Side chain swaps in a minibinder for a Streptomyces response regulator

The starting design was a 74-residue minibinder with two helices, set against a DNA-binding NarL/FixJ family response regulator from Streptomyces, or possibly one domain of it. Every structure and outcome here came from a computer prediction, with no assay behind it.

Target sequence: MRYTPHAVRLIAEGESLLFPAWVRQLAAEYGDTGGNRAARAVLERAQLTEREAEVLRLMARGLSNAEIAARLVVGTETVKSHVSAVLSKLGARDRTQAVIAAYESGFVAPG

Starting binder: SEAEVEREVERRLARIARHLREFLARIIPRIRRRLSPAEAEAKIAEIERELPVKLEAGREMLRRELRAEWRRQQ

In silico complex, binder last:
């Protein structure tokens, strides 16, 4: 395996996560978080582990996989596995959908 | 290939845009309850103007990420 972690890190650390941040901002100003029964049911059914729940909270704050890896002191491949599991358990096709569900269910508080 | 990367970028972006529009549709009634009619419509217009700008910025970020992934698979 060749050593190119800087290139991967730079791309993963970009502001590609504008959408979770924008969802967070709008939820803080106008959201009535926890009022979406469908989203609550999804989160309740998902049975996230403690580590998966922590990963979802960091995703909802707009952190990249590299930033989450640094915060949790794990490798980025481990974070990718957790993110994949979170998406699967929530039935979410992308990070933005998962973050929306987190705010609408009340799993995370805006602000 | 580059064409495959571009198709995947558009596919992912379209899905994200759909989810954002659904979220915004749920937020709009709350904006109308919290602000005067004039203020609410101004805010909604601002949000609707912001959406395509954010989608375009997100397109570039997705493109960079997928190109890096494609390069690693080579």
């Amino acid at each position: 395996m060749r050593y190119t972690p800087h290139a991967v890190r730079l791309i993963a650390e970009g502001e590609s996560l504008l959408f979770p941040a924008w969802v967070r901002q709008l939820a803080a100003e106008y959201g009535d978080t926890g009022g979406n029964r469908a989203a609550r049911a999804v989160l309740e059914r998902a049975q996230l582990t403690e580590r998966e729940a922590e990963v979802l909270r960091l995703m909802a704050r707009g952190l990249s996989n590299a930033e989450i890896a640094a915060r949790l002191v794990v490798g980025t491949e481990t974070v990718k596995s957790h993110v994949s599991a979170v998406l699967s358990k929530l039935g979410a096709r992308d990070r933005t959908q998962a973050v929306i569900a987190a705010y609408e269910s009340g799993f995370v508080a805006p602000g | 290939s580059e064409a495959e990367v571009e198709r995947e970028v558009e596919r992912r972006l379209a899905r994200i845009a759909r989810h954002l529009r659904e979220f915004l549709a749920r937020i709009i009634p709350r904006i109308r309850r919290r602000l005067s009619p004039a203020e609410a419509e101004a805010k909604i217009a601002e949000i609707e103007r912001e959406l395509p700008v954010k989608l375009e910025a997100g397109r570039e970020m997705l493109r960079r990420e997928l190109r890096a992934e494609w390069r690693r698979q080579q």

The binder's first helix ran from target Arg93 and Asp94, across a largely hydrophobic patch including Phe19, Val23 and Ile100, to Tyr30 and Asp32. Its second helix lay mainly against target Trp22. Each variant was built on the running best and compared with it.

The first swap was Ile16His. The isoleucine had packed against target Phe19, Asp94 and Thr96. Predicted affinity after the swap was reduced. The histidine hydrogen-bonded to target Thr96 and touched Leu18 and Asp94, but left Phe19. In this setting, the new bond may not have repaid the lost hydrophobic packing.

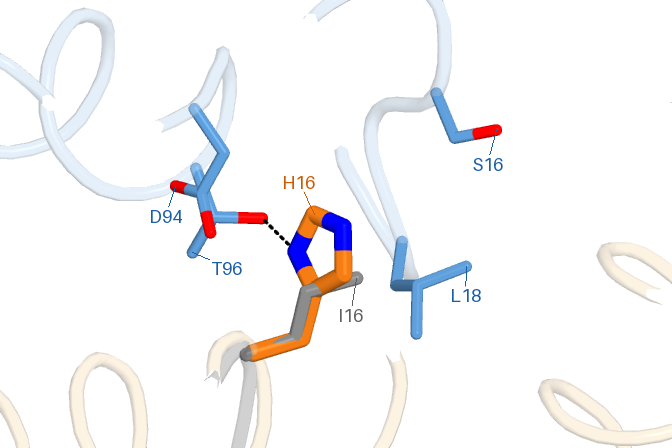
Ile16His near target Leu18, Asp94 and Thr96, with the old binder laid onto the new pose (old side chain gray, new one orange, target residues blue). These views use one predicted model apiece and draw its polar contacts as dashes; the description keeps to bonds found in a majority of the models.

Gly58Ala added a methyl group in the second helix, where glycine only grazed target Leu18. The variant was predicted to bind less strongly than the running best. The alanine packed against target Phe19, and alanine generally suits a helix, so the loss had no obvious explanation.

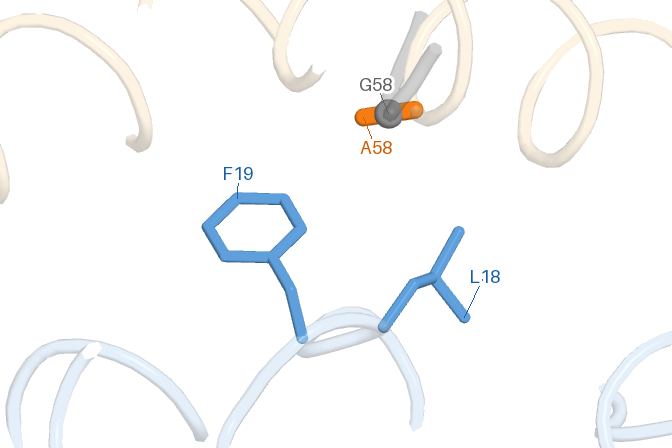
Gly58Ala beside target Leu18 and Phe19.

Arg15Lys changed an arginine that lay against target Arg93 despite their like charges. Modeling suggested that the binder lost a great deal of affinity. The lysine merely brushed target Asp94, and several other contacts disappeared, including binder Ile16 with target Thr96. Arginine's flat guanidinium group can stack on another arginine, which lysine probably could not imitate.

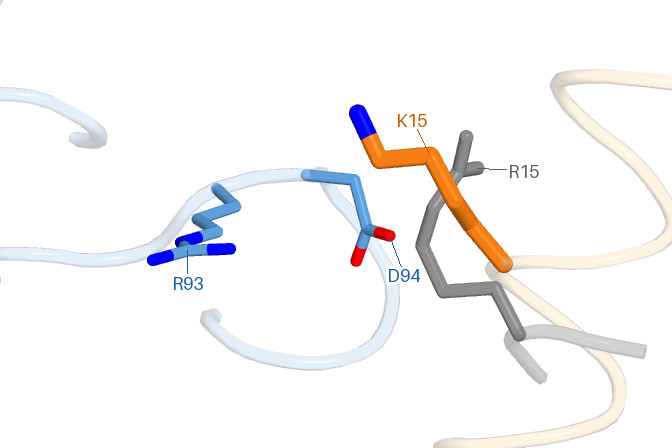
Arg15Lys with target Arg93 and Asp94.

Arg26Lys/Arg34Phe/Lys54Arg came next. Binder Arg26 had formed a salt bridge with target Glu104, Arg34 had bonded to the backbone of target Glu29 and touched Tyr30, and Lys54 had rested on target Phe19 and Trp22. This variant was computed to bind much worse, and could not be placed reliably. Phenylalanine cannot make arginine's hydrogen bond, but any of the swaps could have been responsible.

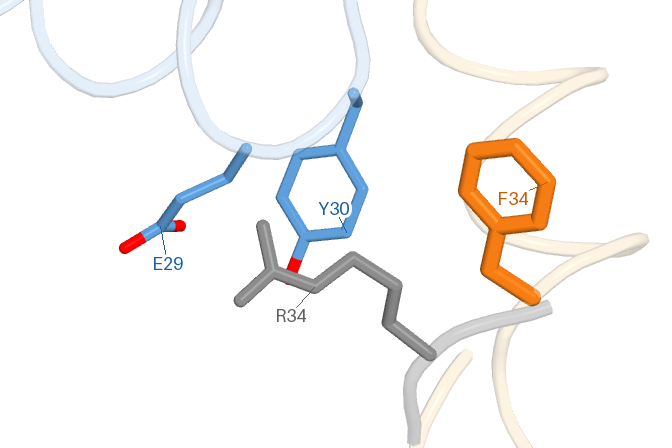
Arg34Phe with target Glu29 and Tyr30.

His19Leu replaced a histidine that hydrogen-bonded to target Asp94 and packed against Gln97. Expected affinity fell sharply, and no trustworthy binding arrangement emerged. Leucine has no side chain donor to offer an aspartate, so this polar spot probably needed its hydrogen bond.

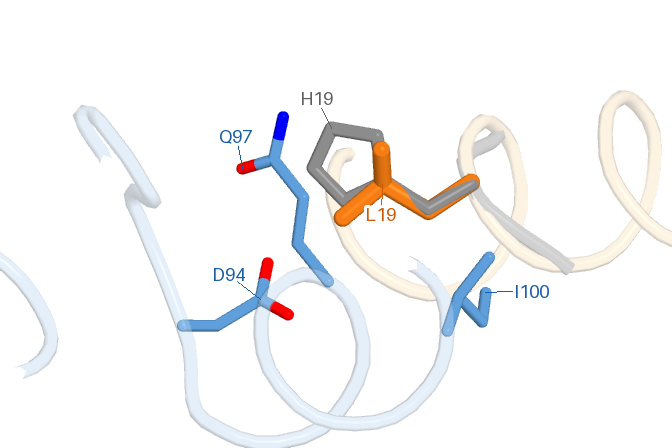
His19Leu laid onto the earlier design's pose, near target Asp94, Gln97 and Ile100.

In Leu35Tyr/Lys54Ile/Arg64Glu, the original loop leucine had skimmed target Tyr30, the lysine had lain on target Phe19 and Trp22, and the arginine had no lasting partner on the target. The prediction was for far weaker binding than the running best. With the binder's position uncertain, the cause could not be traced.

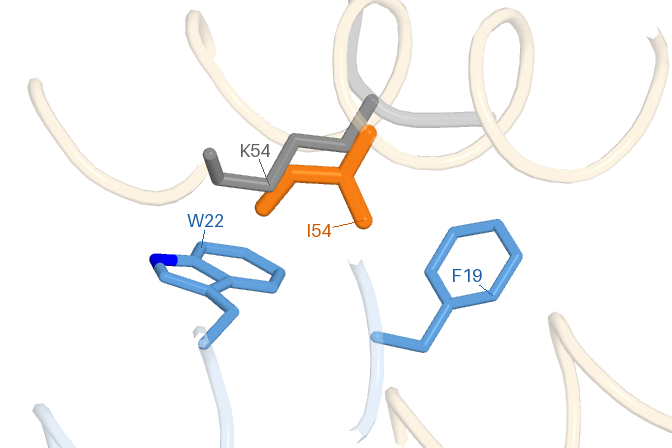
Lys54Ile laid onto the earlier design's pose, beside target Phe19 and Trp22.

Arg30Lys/Leu51Arg/Met61Ala altered both helices. Binder Arg30 had covered target Tyr30, Gly31 and Asp32, with a salt bridge to the last, while Leu51 touched target Trp22 and Met61 touched target Leu18. Modeling indicated a large loss of affinity, again without a dependable pose. Putting a charge into hydrophobic packing or shortening the methionine could plausibly have hurt.

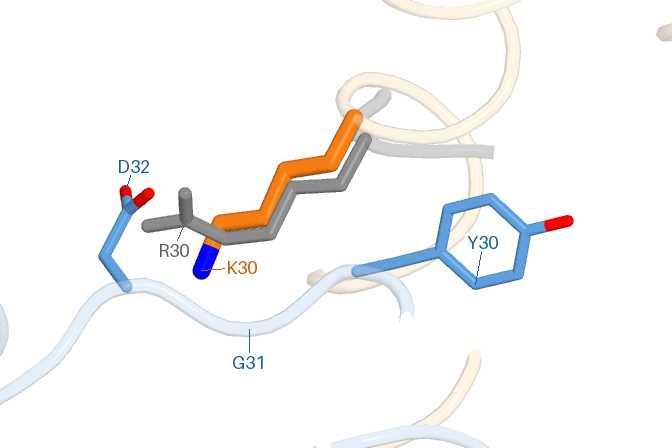
Arg30Lys with target Tyr30, Gly31 and Asp32.

Arg30Lys was then tried alone, at that same contact with target Tyr30, Gly31 and Asp32. This variant was predicted to bind better and became the running best. The lysine kept the packing without the salt bridge, so that bridge appeared dispensable. Binder Leu13 also reached target Phe19, while binder Glu50 lost its hydrogen bond to target Trp22, leaving the source of the gain unclear. The result suggested that the preceding failure involved Leu51Arg, Met61Ala or both.

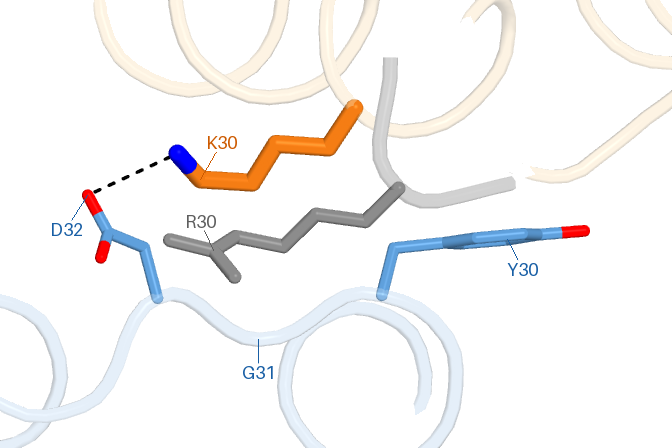
Arg30Lys on its own, beside target Tyr30, Gly31 and Asp32.

With Lys30 carried forward, the next variant was Lys54Arg/Gly58Ala/Met61Ala. The lysine had been touching target Trp22, the glycine grazing target Leu18 and Phe19, and the methionine packing against Leu18. Computed affinity was reduced. Arg54 bonded to the backbone of target Leu18 and packed on Phe19 and Trp22, and Ala58 met Phe19, but Ala61 lost steady contact. Binder Leu13 also left target Phe19. The lost packing may have outweighed the additions, although Gly58Ala had already fared worse alone.

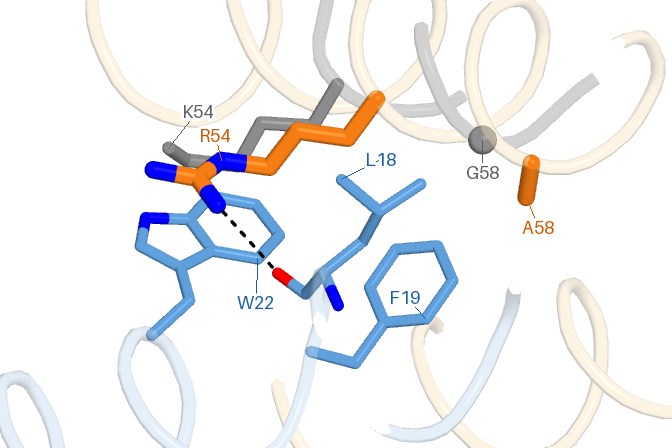
Lys54Arg and Gly58Ala near target Leu18, Phe19 and Trp22.

Leu35Lys/Lys54Ile/Leu66Thr replaced residues that had, respectively, brushed target Tyr30, rested on Trp22 and packed against Ala12. In the model, it seemed to bind less strongly than the running best. Lys35 packed on target Tyr30 and Ile54 on Phe19 and Trp22, but Thr66 made no steady contact. The whole binder shifted and its Ile16 left target Thr96, so local gains may have cost fit elsewhere.

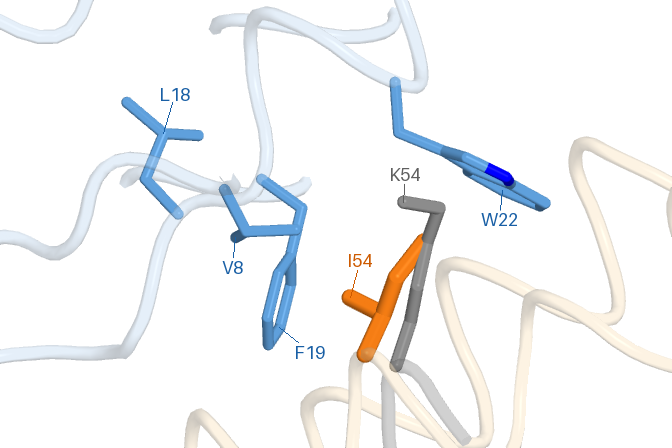
Lys54Ile with target Val8, Leu18, Phe19 and Trp22.

Leu13Met/Arg26Tyr/Leu35Tyr changed the leucine on target Phe19, the arginine paired with target Glu104, and the loop leucine at the edge of target Tyr30. Modeling suggested a steep loss of affinity and gave no convincing placement. Tyrosine could not have kept the salt bridge, though that was only one possible cause.

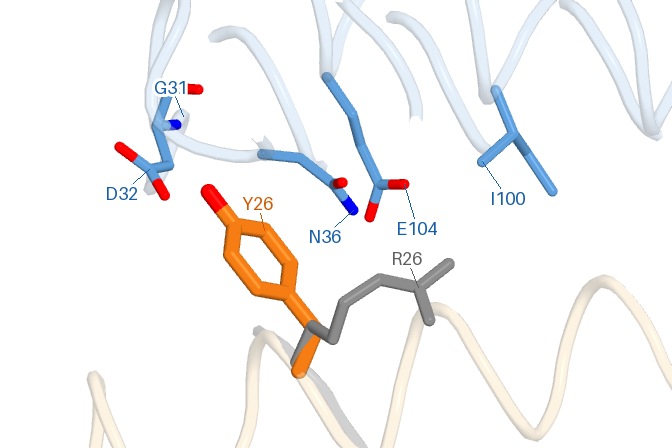
Arg26Tyr laid onto the earlier design's pose, near target Asp32, Ile100 and Glu104.

Ile16His returned, now alongside Lys30, again replacing the isoleucine on target Phe19, Asp94 and Thr96. The variant was predicted to bind much worse. Histidine again bonded to target Thr96 and touched Leu18, while both it and binder Leu13 were off target Phe19. Binder Lys54 picked up that ring, but apparently this arrangement did not compensate.

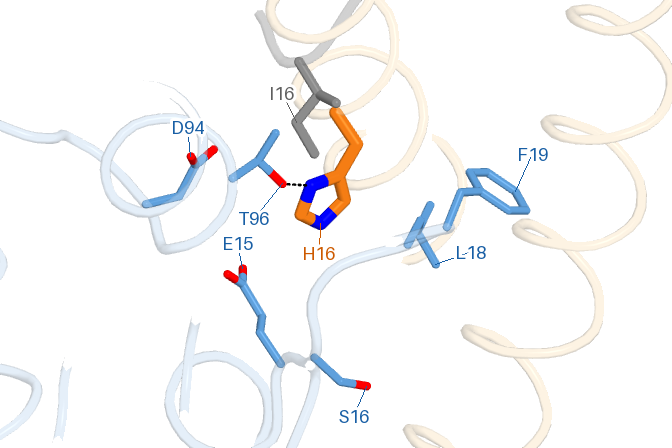
Ile16His near target Leu18, Phe19, Asp94 and Thr96.

Arg15Gln/Leu66Phe/Glu69Arg swapped residues that had packed against target Arg93, Ala12 and Ile11, respectively. Predicted affinity went down. Gln15 only brushed target Arg93 and Asp94, Phe66 found no steady partner, and Arg69 just reached target Glu13. Binder Leu13, Ile16 and Leu55 also came away from target Phe19, suggesting a general loosening that could not be pinned on one swap.

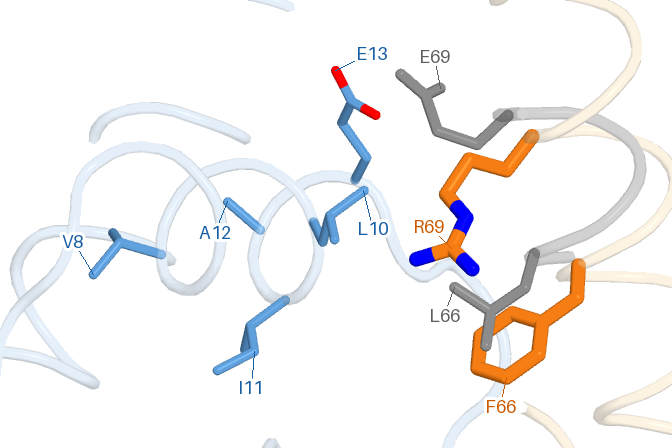
Leu66Phe and Glu69Arg near target Val8, Ile11, Ala12 and Glu13.

Lys54Glu reversed the charge of the residue lying on target Trp22. The variant was expected to bind far less strongly than the running best. Glutamate still touched the tryptophan but made no hydrogen bond to it, while binder Leu13 and Ile16 lost target Phe19 and binder Phe23 lost target Leu26. The cost may have come from this disturbed packing.

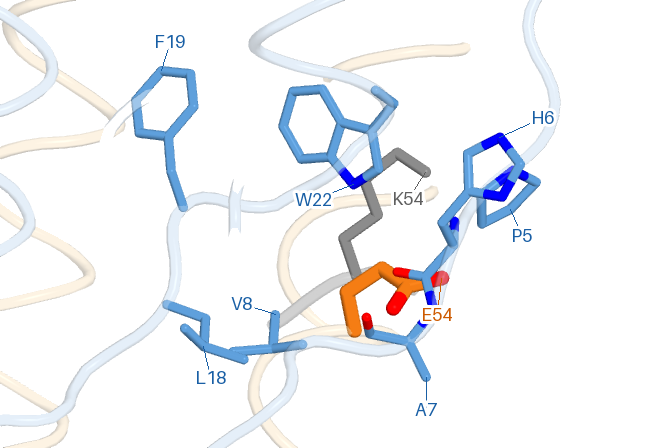
Lys54Glu near target Leu18, Phe19 and Trp22.

Arg26Lys/Ile31Lys/Lys54Ile changed the binder's partners for target Glu104, Tyr30 and Trp22, in that order. Modeling pointed to a heavy loss of affinity, with the binder's location left in doubt. A shorter reach to the glutamate or a new charge beside the tyrosine might have contributed, but neither was tested separately.

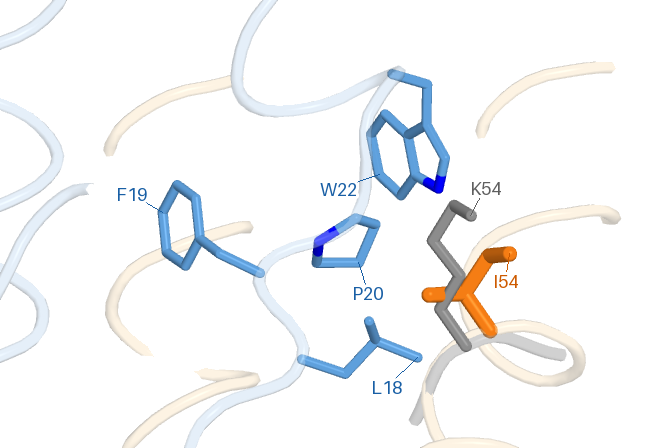
Lys54Ile with target Leu18, Phe19, Pro20 and Trp22.

In Ile16His/Ala38Glu/Lys54Glu, the isoleucine had packed on target Phe19, Asp94 and Thr96, the alanine had no steady target contact, and the lysine had lain on target Trp22. This variant was predicted to bind much better and became the running best. His16 bonded to target Thr96 and now packed against Leu17. Glu54 packed against target Pro20 and Trp22 and hydrogen-bonded to the tryptophan, whose ring NH suits a carboxylate. Glu38 stayed clear of the target. Binder Arg15, His19 and Leu20 gained contacts with target Asp94, Thr96 and Pro20, respectively, though some packing elsewhere was lost.

Ile16His and Lys54Glu had each fared far worse alone on this same background. Together they may have allowed a fit that neither reached separately, but an indirect role for Ala38Glu could not be excluded.

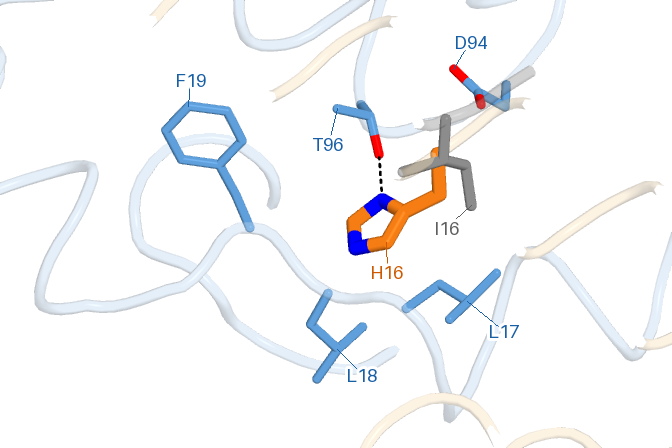
Ile16His among target Leu17, Leu18, Phe19, Asp94 and Thr96.

On that new background, Ile47Leu changed a residue packed against target Trp22 and Leu26. Computed affinity was greatly reduced. The leucine kept target Leu26 but lost Trp22, and binder Leu20 and Phe23 both left target Phe19. The two side chains are isomers, so the position of the branch probably mattered.

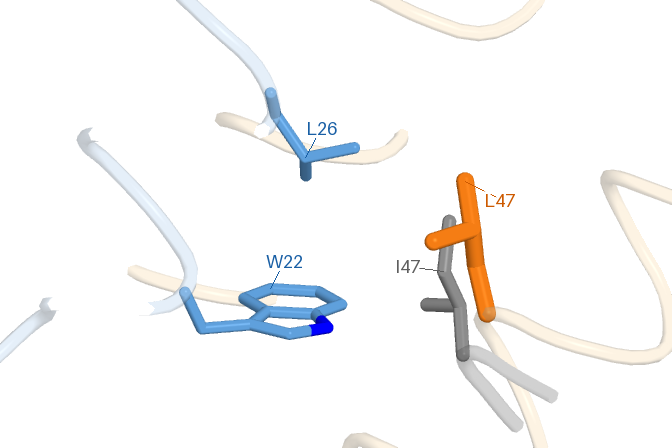
Ile47Leu beside target Trp22 and Leu26.

Phe23Leu replaced a ring that spanned target Phe19, Val23, Ala27, Ile100 and Glu104. The model had this variant binding far less strongly than the running best. Leucine held only target Phe19 and Ile100, and was probably too small to cover the patch, even though binder Ile27 took up the contact with target Ala27.

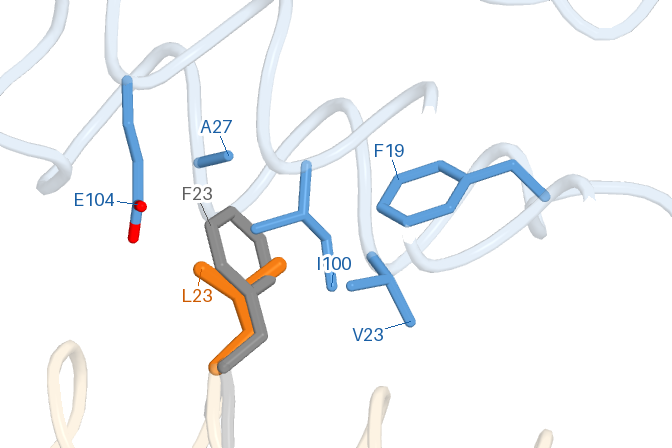
Phe23Leu among target Phe19, Val23, Ala27, Ile100 and Glu104.

The best design overall was Ile16His/Arg30Lys/Ala38Glu/Lys54Glu, with a confidently modelled interface and far stronger predicted binding than the start.

Final binder: SEAEVEREVERRLARHARHLREFLARIIPKIRRRLSPEEAEAKIAEIERELPVELEAGREMLRRELRAEWRRQQ

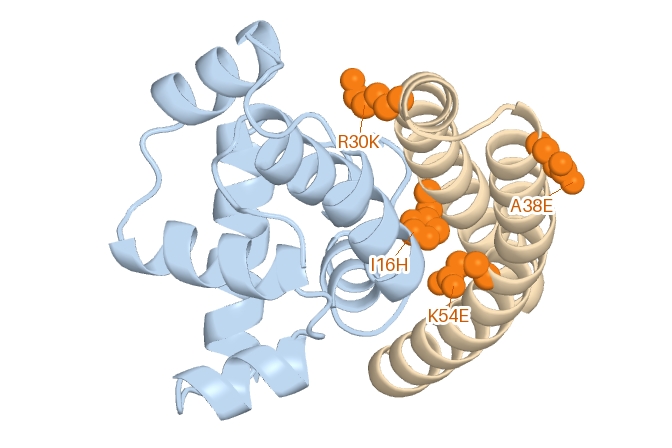
The whole final complex, with the target pale blue, the binder pale orange and the side chains that differ from the start as orange spheres.

For this target, the predictions favored a hydrophobic center with well-placed polar groups around it. The center took a large aromatic at binder position 23, with Leu20 alongside on target Phe19, and isoleucine at binder position 47, with Leu51 alongside on target Trp22. Near target Arg93 and Asp94, they favored binder Arg15 and a hydrogen-bonding histidine at position 19. At the other end, binder Lys30 was preferred to arginine over target Tyr30 to Asp32. Binder Arg26 and Arg34 kept their bonds to target Glu104 and the Glu29 backbone, though neither was tested alone.

Binder His16 and Glu54, bonding to target Thr96 and Trp22, were favored only together and in the company of Glu38. The predictions argued against introducing either singly, against alanine at binder position 58, and against even conservative swaps such as Arg15Lys, Phe23Leu and Ile47Leu.